Walking an antibody across the acidic face of CutA

The target is the divalent-cation tolerance protein CutA from a Nitrospinota bacterium, and the sequence below may be a single domain of it. CutA proteins are small, widely conserved, and linked in bacteria to tolerance of metal ions such as copper.

Target, CutA: MKDGRAFRVVLCTAGSEEEGARIAKSLVEQKLCACVNLAPGVRSFYRWEGAVQDDAEVLLIIKTTQEKLQALSDHLAEIHGYDVPEVLAIAVDQGSASYLEWLAESCAD

The binder is an antibody Fv, a heavy and a light variable domain. Residues are numbered sequentially along each chain, not by an antibody numbering scheme.

Starting design, heavy then light: VH: EVQLVESGGGLIQPGGSLRLSCAASGFNFSLYRMSWVRQAPGKGLEWVSVIKVRGYTRYADSVKGRFTISRDNSKNTLYLQMSSLRAEDTAVYYCARLGGRHRPYWGQGTMVTVSS VL: DIQMTQSPFTLSASVGDRVTITCRASQSVSNSLNWYQQKPGKAPKLLIYAASKLDSGVPSRFSGSESGTDFTLTISSLQPEDFATYYCQQYDIYPYTFGQGTKVEIK

Structure prediction before any mutation:
Amino acid sequence: MKDGRAFRVVLCTAGSEEEGARIAKSLVEQKLCACVNLAPGVRSFYRWEGAVQDDAEVLLIIKTTQEKLQALSDHLAEIHGYDVPEVLAIAVDQGSASYLEWLAESCAD
Amino acid sequence: EVQLVESGGGLIQPGGSLRLSCAASGFNFSLYRMSWVRQAPGKGLEWVSVIKVRGYTRYADSVKGRFTISRDNSKNTLYLQMSSLRAEDTAVYYCARLGGRHRPYWGQGTMVTVSS
Amino acid sequence: DIQMTQSPFTLSASVGDRVTITCRASQSVSNSLNWYQQKPGKAPKLLIYAASKLDSGVPSRFSGSESGTDFTLTISSLQPEDFATYYCQQYDIYPYTFGQGTKVEIK
């Protein structure tokens, strides 16, 4: 295991698998991340306008670098259909050396 | 209580310019996408434009390059600057607040008539 | 752009009738589809969101369903206040296009 604190896992949700897949493809194509896992079957409960909502969503698990994080956030704000998209970044503590090397190379311009 | 009040409509000659305003109240304006939708007399609804929370915009092909959507969060106001107006731009223009899942709240509309 | 094709354009019905309006998307929009009701001189009103969920305060006689790219609005027993024009709208990808509308008229 190697130090991974230059890398980020970003959690983002989308309203449909089709939207999630479009976002995922765009992020990878633009080298804003190395990989996106798209996980369907998410139920989201939250308060909005005085009532608890119960919505179906998909979860995007995005693997990227700290350096790409602002550009990733900006691109999501541009293309995401939500008013305020969920975008939360978590620092990686450790990762396998070969995976972190691949991740860095995949985000390189 | 959520309110959206459009203003600035009127009669204008082809090639002219007009700015529509939408005054918003009763919600945190800065957290919502805002949109313009129009309806020509006796016709259906046509999506015109959206402005997102961070200021990114999209336009229908029919208005691209002639219309500019903007917002002033300090005044809780949405704008539509229209230029190079054509007869086919004649419509009622509705302001809409979009929800995160697209559950719009609509204003009452303002009429724009483009006629010689 | 995604084309939304509504049918019929006009529908004549009597109070108590079951009314069905369809909307076909030119490509998949998942469940990102709304139905609106509009009465003359008024702004549209949201009835159905996410293809099948009733907006708050909408009577239970309204329902929405989907099958692939085909979407259906059903009024189980038409009431006098339901004579209006109905629109579908997709919100999967910009521009968020509308169907051309279906006018429901008294027979």

Every structure and every outcome here is computed by a structure prediction model; no assay has measured any of it.

In the starting model, both chains touch the target, with the heavy chain doing most of the work. The patch they cover is rich in acids: E18 and E19 on one helix, D74 and E78 on another, E49, D55 and E57 nearby, and D83 in a loop. W48, Y46 and Y82 add aromatic surface, and R22 is a basic exception. The heavy chain brings several arginines. R33 in CDR-H1 pairs with target D83, R54 in CDR-H2 with D74, and in CDR-H3 R97 pairs with E49 and R101 with D55. Heavy Y56 lies on target A77 and E78, while heavy Y32 hydrogen-bonds to W48 and stacks against it. On the light chain, S28 and S30 in CDR-L1 hydrogen-bond to E18, and D92 in CDR-L3 pairs with R22. Each design below is compared with the running best, which at first is this starting design.

The first design carries one mutation in CDR-H1, heavy Y32R. In the Y32R variant, the binder's hold on the target is predicted to be stronger. The old tyrosine hydrogen-bonds to target W48 and packs on it. The arginine gives up that hydrogen bond but still packs on W48, reaches D83 as well, and forms salt bridges with E49 and D83. A likely reason is charge: a positive side chain suits a spot with two acids in reach. Y32R is carried forward.

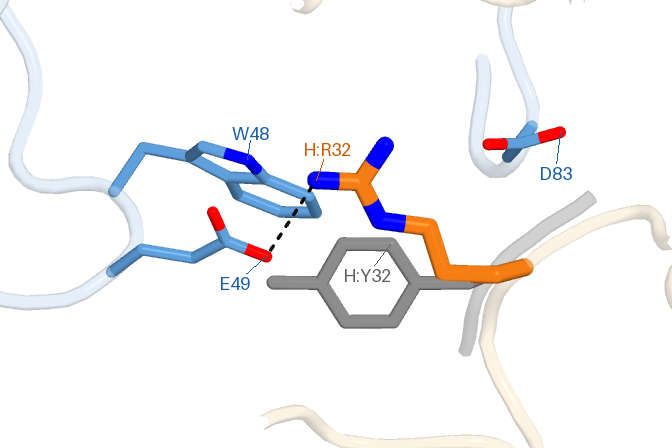
Heavy Y32R beside target W48, E49 and D83, with the old side chain in gray, the new one in orange and the target's residues in blue. Only one of the repeated predictions is pictured each time, with dashes for its possible hydrogen bonds; the description keeps to bonds found in a majority of the models.

Next come two heavy-chain mutations together, Y56T in CDR-H2 and R97Y in CDR-H3. The model suggests that Y56T+R97Y leaves affinity for the target about where it was. Y56 hydrogen-bonds to the backbone of target D74 and packs on A77 and E78; the smaller threonine keeps only a slight touch on E78. R97 loses its salt bridge with E49, and the new tyrosine hydrogen-bonds to D83 and packs on it instead. Heavy K52 and R58 also pick up salt bridges with E78, so gains and losses may roughly cancel. The running best stays as it was.

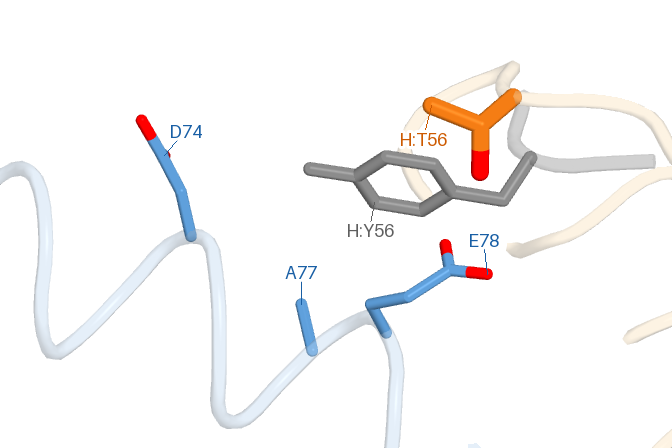
Heavy Y56T beside target D74, A77 and E78.

The following design changes one CDR-H2 residue, heavy R54L. R54L was evaluated for its effect on binding to the target, and the predicted call is unfavorable by a wide margin. In the running best, R54 forms a salt bridge with target D74, hydrogen-bonds to S73 and packs on A77. The model cannot place the leucine with any certainty, so its contacts can't be read. The loss probably reflects charge, since leucine has none to offer D74. The mutation is dropped.

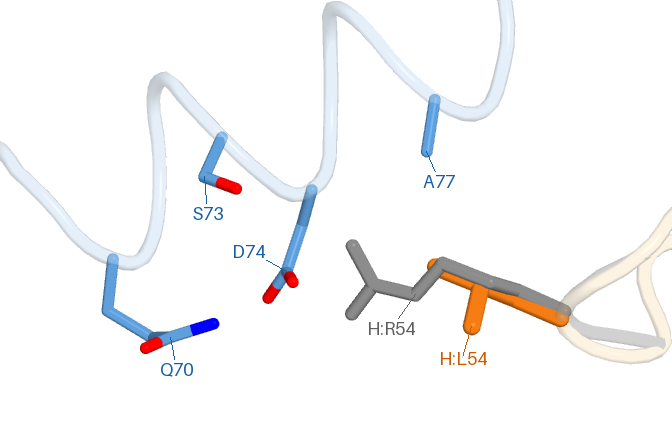
Heavy R54L beside target Q70, S73, D74 and A77.

In CDR-H3, the next mutation is heavy R101H. Swapped into the running best, the R101H change is predicted to impair binding to the target severely. R101 sits among target aromatics and acids: it hydrogen-bonds to Y46 and Y82, packs on both, and forms a salt bridge with E57. The position of the histidine is too uncertain to interpret. Histidine is shorter than arginine and often uncharged, so it is probably a poor partner for the acid. The running best is unchanged.

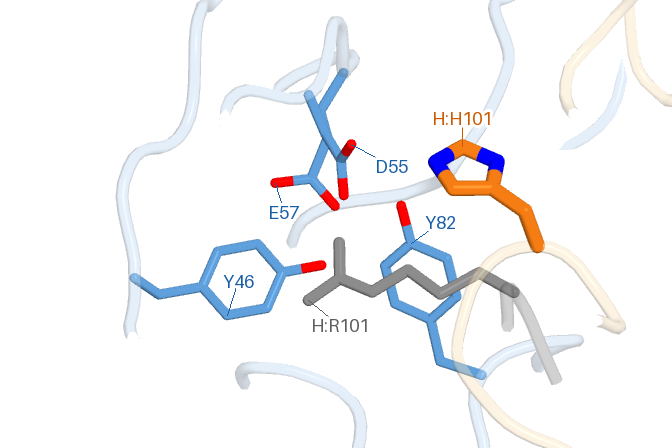
Heavy R101H beside target Y46, D55, E57 and Y82.

Three mutations arrive together in the next design: heavy L31Y, heavy Y56H and light S30Y. In the L31Y+Y56H+S30Y variant, the binder's hold on the target is predicted to be much weaker. Heavy Y31 still packs on target V84, as leucine did. Heavy H56 keeps no lasting contact, losing the D74 backbone hydrogen bond and the packing on A77 and E78. Light Y30 packs on E18, where the serine's backbone had hydrogen-bonded. The lost contacts at heavy 56 may contribute, but the design cannot say which mutation does the harm. None is kept.

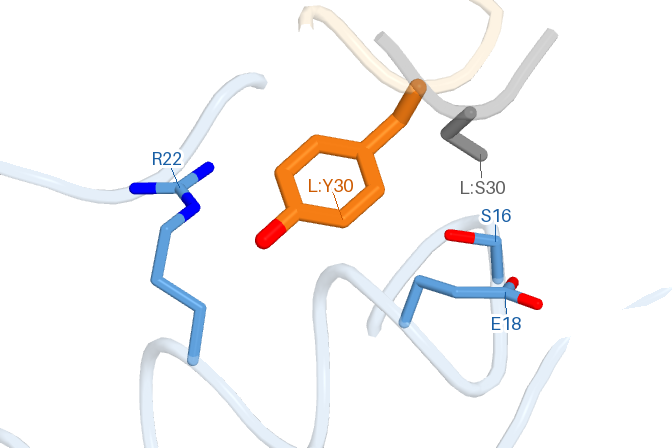
Light S30Y beside target S16, E18 and R22.

The next design pairs heavy R33Q in CDR-H1 with light S32R in CDR-L1. The model suggests that R33Q+S32R leaves affinity for the target higher than before. Heavy R33 gives up its salt bridge with D83 and its side-chain hydrogen bonds to the backbone of H80 and Y82. Glutamine keeps the one to the backbone of G81, and the residue's own backbone still hydrogen-bonds to D83. Light S32 had no lasting contact; R32 packs on target G15. Perhaps the charge at heavy 33 is dispensable because heavy R32 already serves D83, but the two mutations are not separated. Both are carried forward.

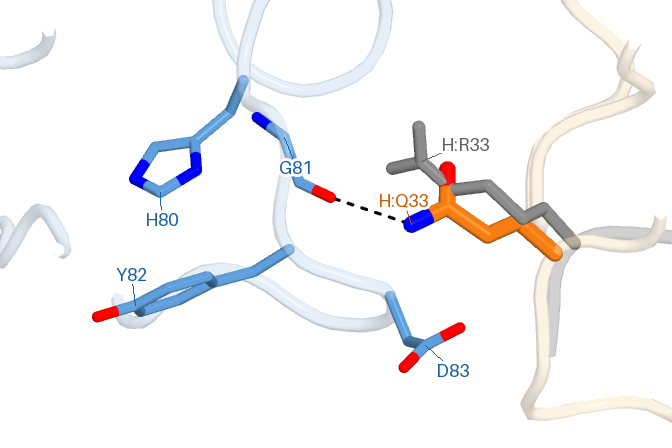
Heavy R33Q beside target H80, G81, Y82 and D83.

Two CDR-H1 mutations follow, heavy L31Y and heavy Q33L. L31Y+Q33L was evaluated for its effect on binding to the target, and the predicted call is unfavorable. Leucine at 33 packs on target Y82 and D83 and keeps the backbone hydrogen bond to D83, but the side-chain hydrogen bond to the backbone of G81 is gone. Y31 makes only slight contact with W48, D83 and V84, where leucine had packed on V84. A greasy side chain at 33 cannot replace glutamine's hydrogen bond, which may be part of the cost. The running best stays.

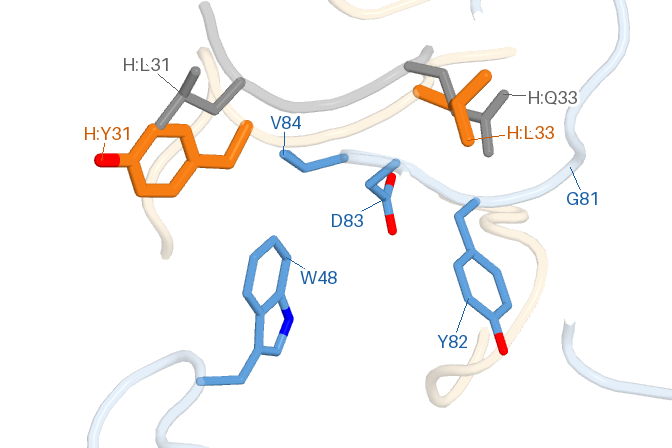
Heavy Q33L and L31Y beside target W48, G81, Y82, D83 and V84.

A single light-chain mutation in CDR-L1 is next, S30K. Swapped into the running best, the S30K change is predicted to impair binding to the target. The serine makes only slight contact with S16 and E18, and the lysine packs on S16. On charge alone, lysine might be expected to pair with E18, yet no such salt bridge appears in the model. The contacts do not explain the loss. The mutation is dropped.

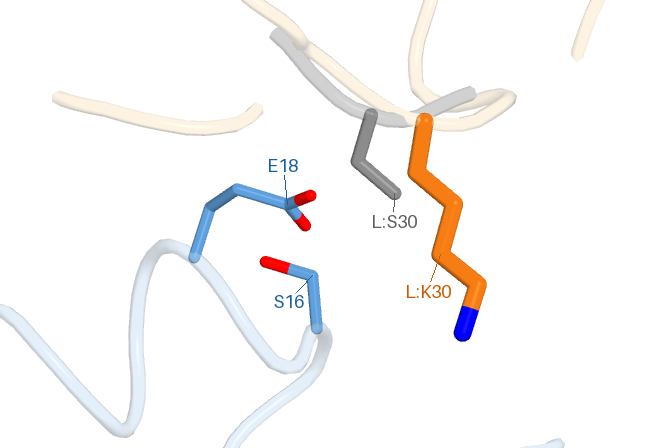
Light S30K beside target S16 and E18.

The next design combines three heavy-chain mutations, L31I, Y56Q and Y105F. In the L31I+Y56Q+Y105F variant, the binder's hold on the target is predicted to be weaker. Isoleucine at 31 packs on target W48 rather than V84. Q56 still packs on A77 and E78 but loses the hydrogen bond to the backbone of D74. Residue 105 has no lasting contact before or after, and K52 stops packing on E78. The missing hydrogen bond may matter, though the three mutations cannot be told apart. The running best is unchanged.

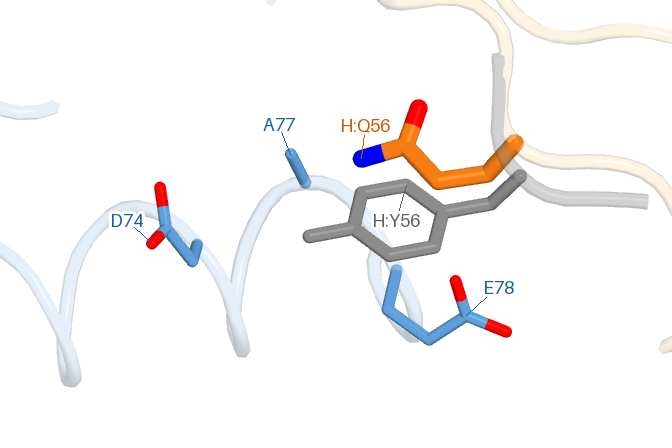
Heavy Y56Q beside target D74, A77 and E78.

Back in CDR-L1, the next mutation is light S28L. The model suggests that S28L leaves affinity for the target about where it was. The serine hydrogen-bonds to target E18 and packs on it; the leucine loses the hydrogen bond and keeps the packing. The larger side chain may make up in contact what it loses in polarity. With no clear gain, the running best keeps its serine.

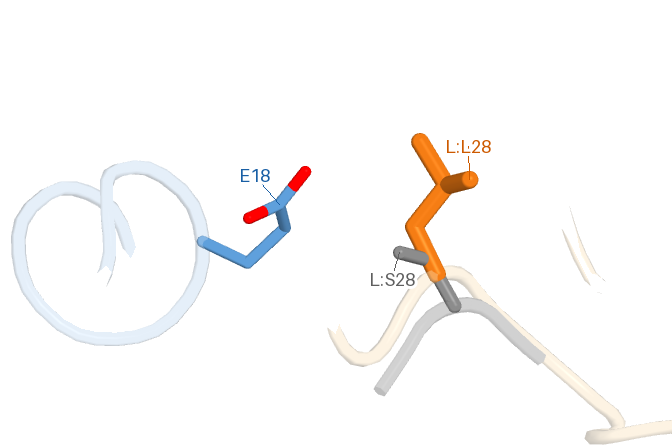
Light S28L beside target E18.

Two CDR-H2 mutations come next, heavy K52T and heavy Y56R. K52T+Y56R was evaluated for its effect on binding to the target, and the predicted call is strongly unfavorable. K52 hydrogen-bonds to the backbone of target E78 and H80 and packs on E78; the threonine makes no lasting contact. R56 gains a salt bridge with E78 but loses the hydrogen bond to the backbone of D74 and the packing on A77. Threonine is probably too short to do lysine's job, and the new salt bridge does not make up the difference. Neither mutation is kept.

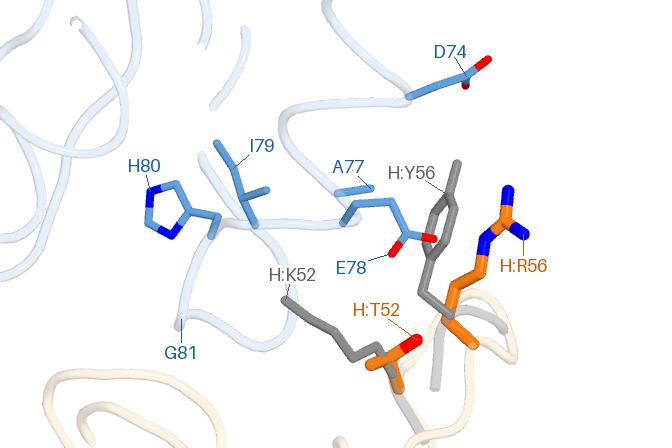
Heavy Y56R and K52T beside target D74, A77, E78, I79, H80 and G81.

The next design brings together heavy R97Q, light S28L and light I93L. Swapped into the running best, the R97Q+S28L+I93L change is predicted to boost binding to the target. Heavy R97 loses its salt bridge with E49, and Q97 touches nothing steadily, but heavy Y105 now hydrogen-bonds to E49. Light L28 packs on E18, and light L93 packs on R22 just as isoleucine did. S28L alone was predicted to be neutral, so the gain probably needs one or both of the other mutations; the contacts do not say which. All three are carried forward.

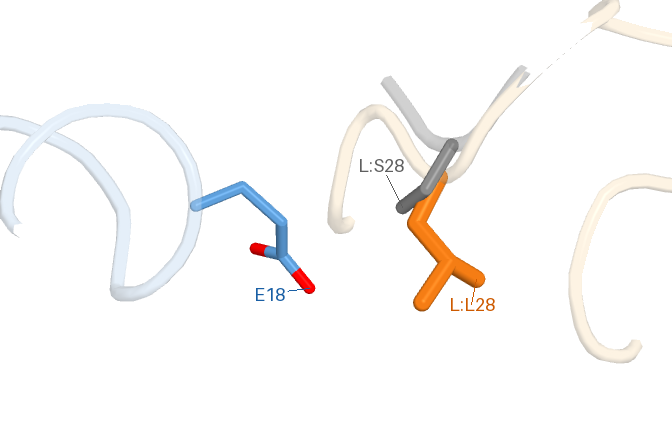
Light S28L beside target E18.

Heavy R101L in CDR-H3 and light Q27W in CDR-L1 follow. In the R101L+Q27W variant, the binder's hold on the target is predicted to be weaker. L101 packs on target D55 and Y82, but the hydrogen bond to Y46 and the salt bridges with D55 and E57 disappear. Light Q27 only grazes R22, and the tryptophan finds no lasting contact. Leucine's lack of charge beside two acids is a likely contributor, though the mutations came as a pair. The running best stays.

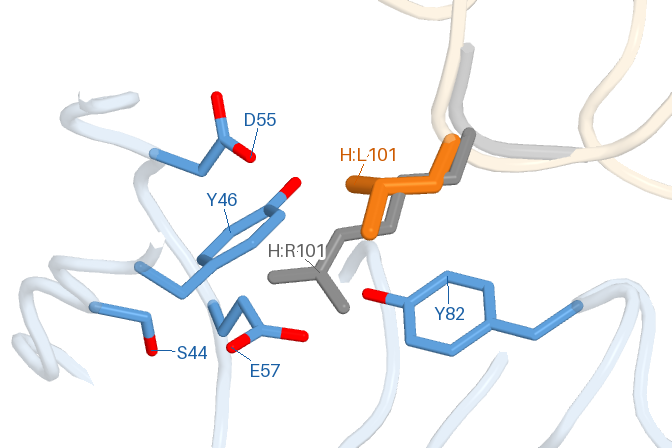
Heavy R101L beside target S44, Y46, D55, E57 and Y82.

A small change in CDR-L1 is next, light L28I. The model suggests that L28I leaves affinity for the target about where it was. Both side chains pack on target E18, and they are equal in size and equally greasy, which fits the flat result. The leucine remains.

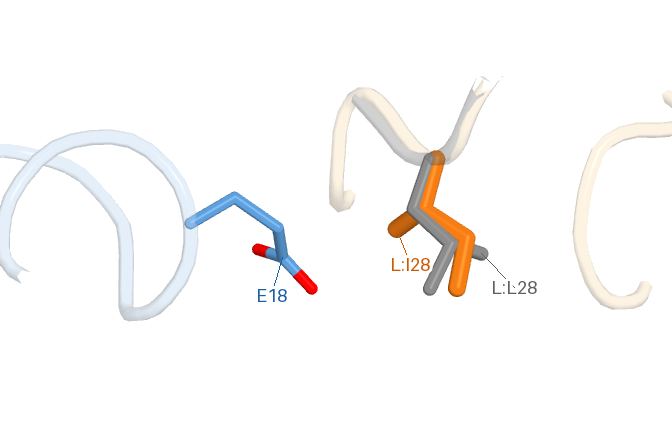
Light L28I beside target E18.

Another three-part design has heavy R32Y, heavy R54K and light R32S. R32Y+R54K+R32S was evaluated for its effect on binding to the target, and the predicted call is unfavorable by a large margin. Heavy Y32 regains a hydrogen bond to W48 but loses the salt bridge with D83. Heavy K54 still packs on A77, without the salt bridge to D74 or the hydrogen bond to S73. Light S32 loses its packing on G15 and its salt bridge with E19. Three salt bridges to acids vanish together, a plausible cause, but their shares are unknown. The running best is unchanged.

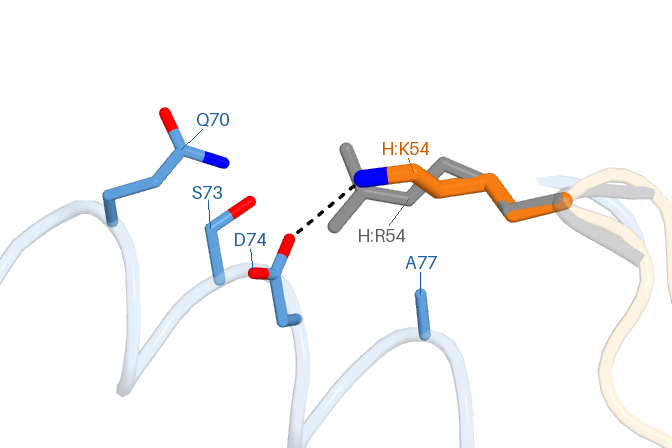
Heavy R54K beside target Q70, S73, D74 and A77.

The last design carries heavy G100E in CDR-H3, light L28R in CDR-L1 and light Y94F in CDR-L3. Swapped into the running best, the G100E+L28R+Y94F change is predicted to impair binding to the target. E100 packs on target G81 and Y82 but sits close to E19, another negative charge. Light R28 still packs on E18, and its backbone hydrogen-bonds to R22. Light F94 loses a slight touch on G81. Repulsion between the two glutamates may contribute, though the mutations are not separated. None is kept.

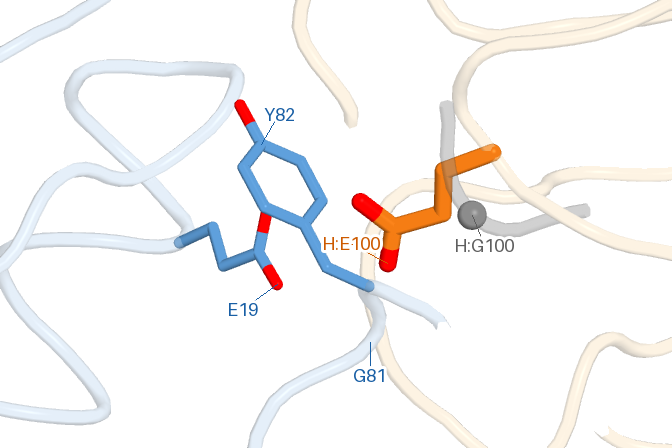
Heavy G100E beside target E19, G81 and Y82.

The overall best is therefore the design with heavy Y32R, R33Q and R97Q and light S28L, S32R and I93L. It is predicted to bind far better than the starting design.

Final design, heavy then light: VH: EVQLVESGGGLIQPGGSLRLSCAASGFNFSLRQMSWVRQAPGKGLEWVSVIKVRGYTRYADSVKGRFTISRDNSKNTLYLQMSSLRAEDTAVYYCAQLGGRHRPYWGQGTMVTVSS VL: DIQMTQSPFTLSASVGDRVTITCRASQLVSNRLNWYQQKPGKAPKLLIYAASKLDSGVPSRFSGSESGTDFTLTISSLQPEDFATYYCQQYDLYPYTFGQGTKVEIK

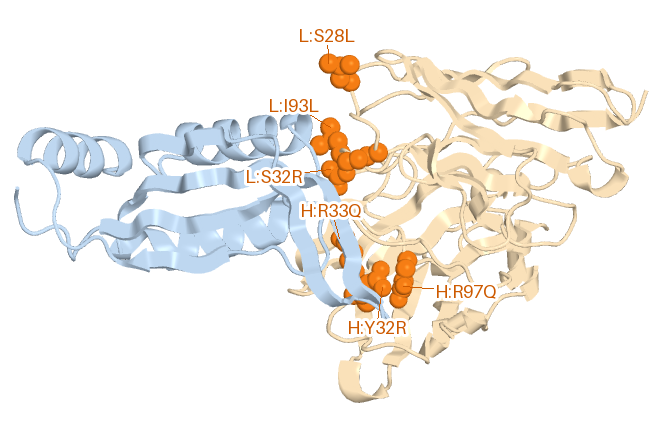
The whole final complex, with the target in pale blue, the binder in pale orange and the side chains that differ from the start as orange spheres.

What does this target want from a binder? Above all, the predictions favor positive charge placed exactly where its acids are. Heavy R54, facing D74, and heavy R101, facing D55 and E57, look like the firmest anchors: a single change at either was predicted to be very costly, and other replacements there also lost, though in company. Heavy 32 favors arginine near D83. Light R32, which reaches G15 and E19, appears only in combinations, so its own value is less certain.

Not every position wants charge. Heavy 33 seems to suit a polar glutamine that can hydrogen-bond to the backbone of G81, and heavy 97 tolerates losing its arginine. Heavy K52 is best left as a long, basic side chain that reaches the backbone around E78 and H80. At heavy 56, no replacement was predicted to help, but threonine came out neutral alongside R97Y, so tyrosine is a sensible default rather than a proven need. Light 28 accepts serine, leucine or isoleucine against E18.

The things to avoid are uncharged side chains at heavy 54 and 101, a shortened heavy 52, and, more tentatively, an added acid at heavy 100 near E19. Adding a positive charge near an acid is not enough by itself, as light S30K shows: the predictions favor it only where the salt bridge forms without giving up better contacts.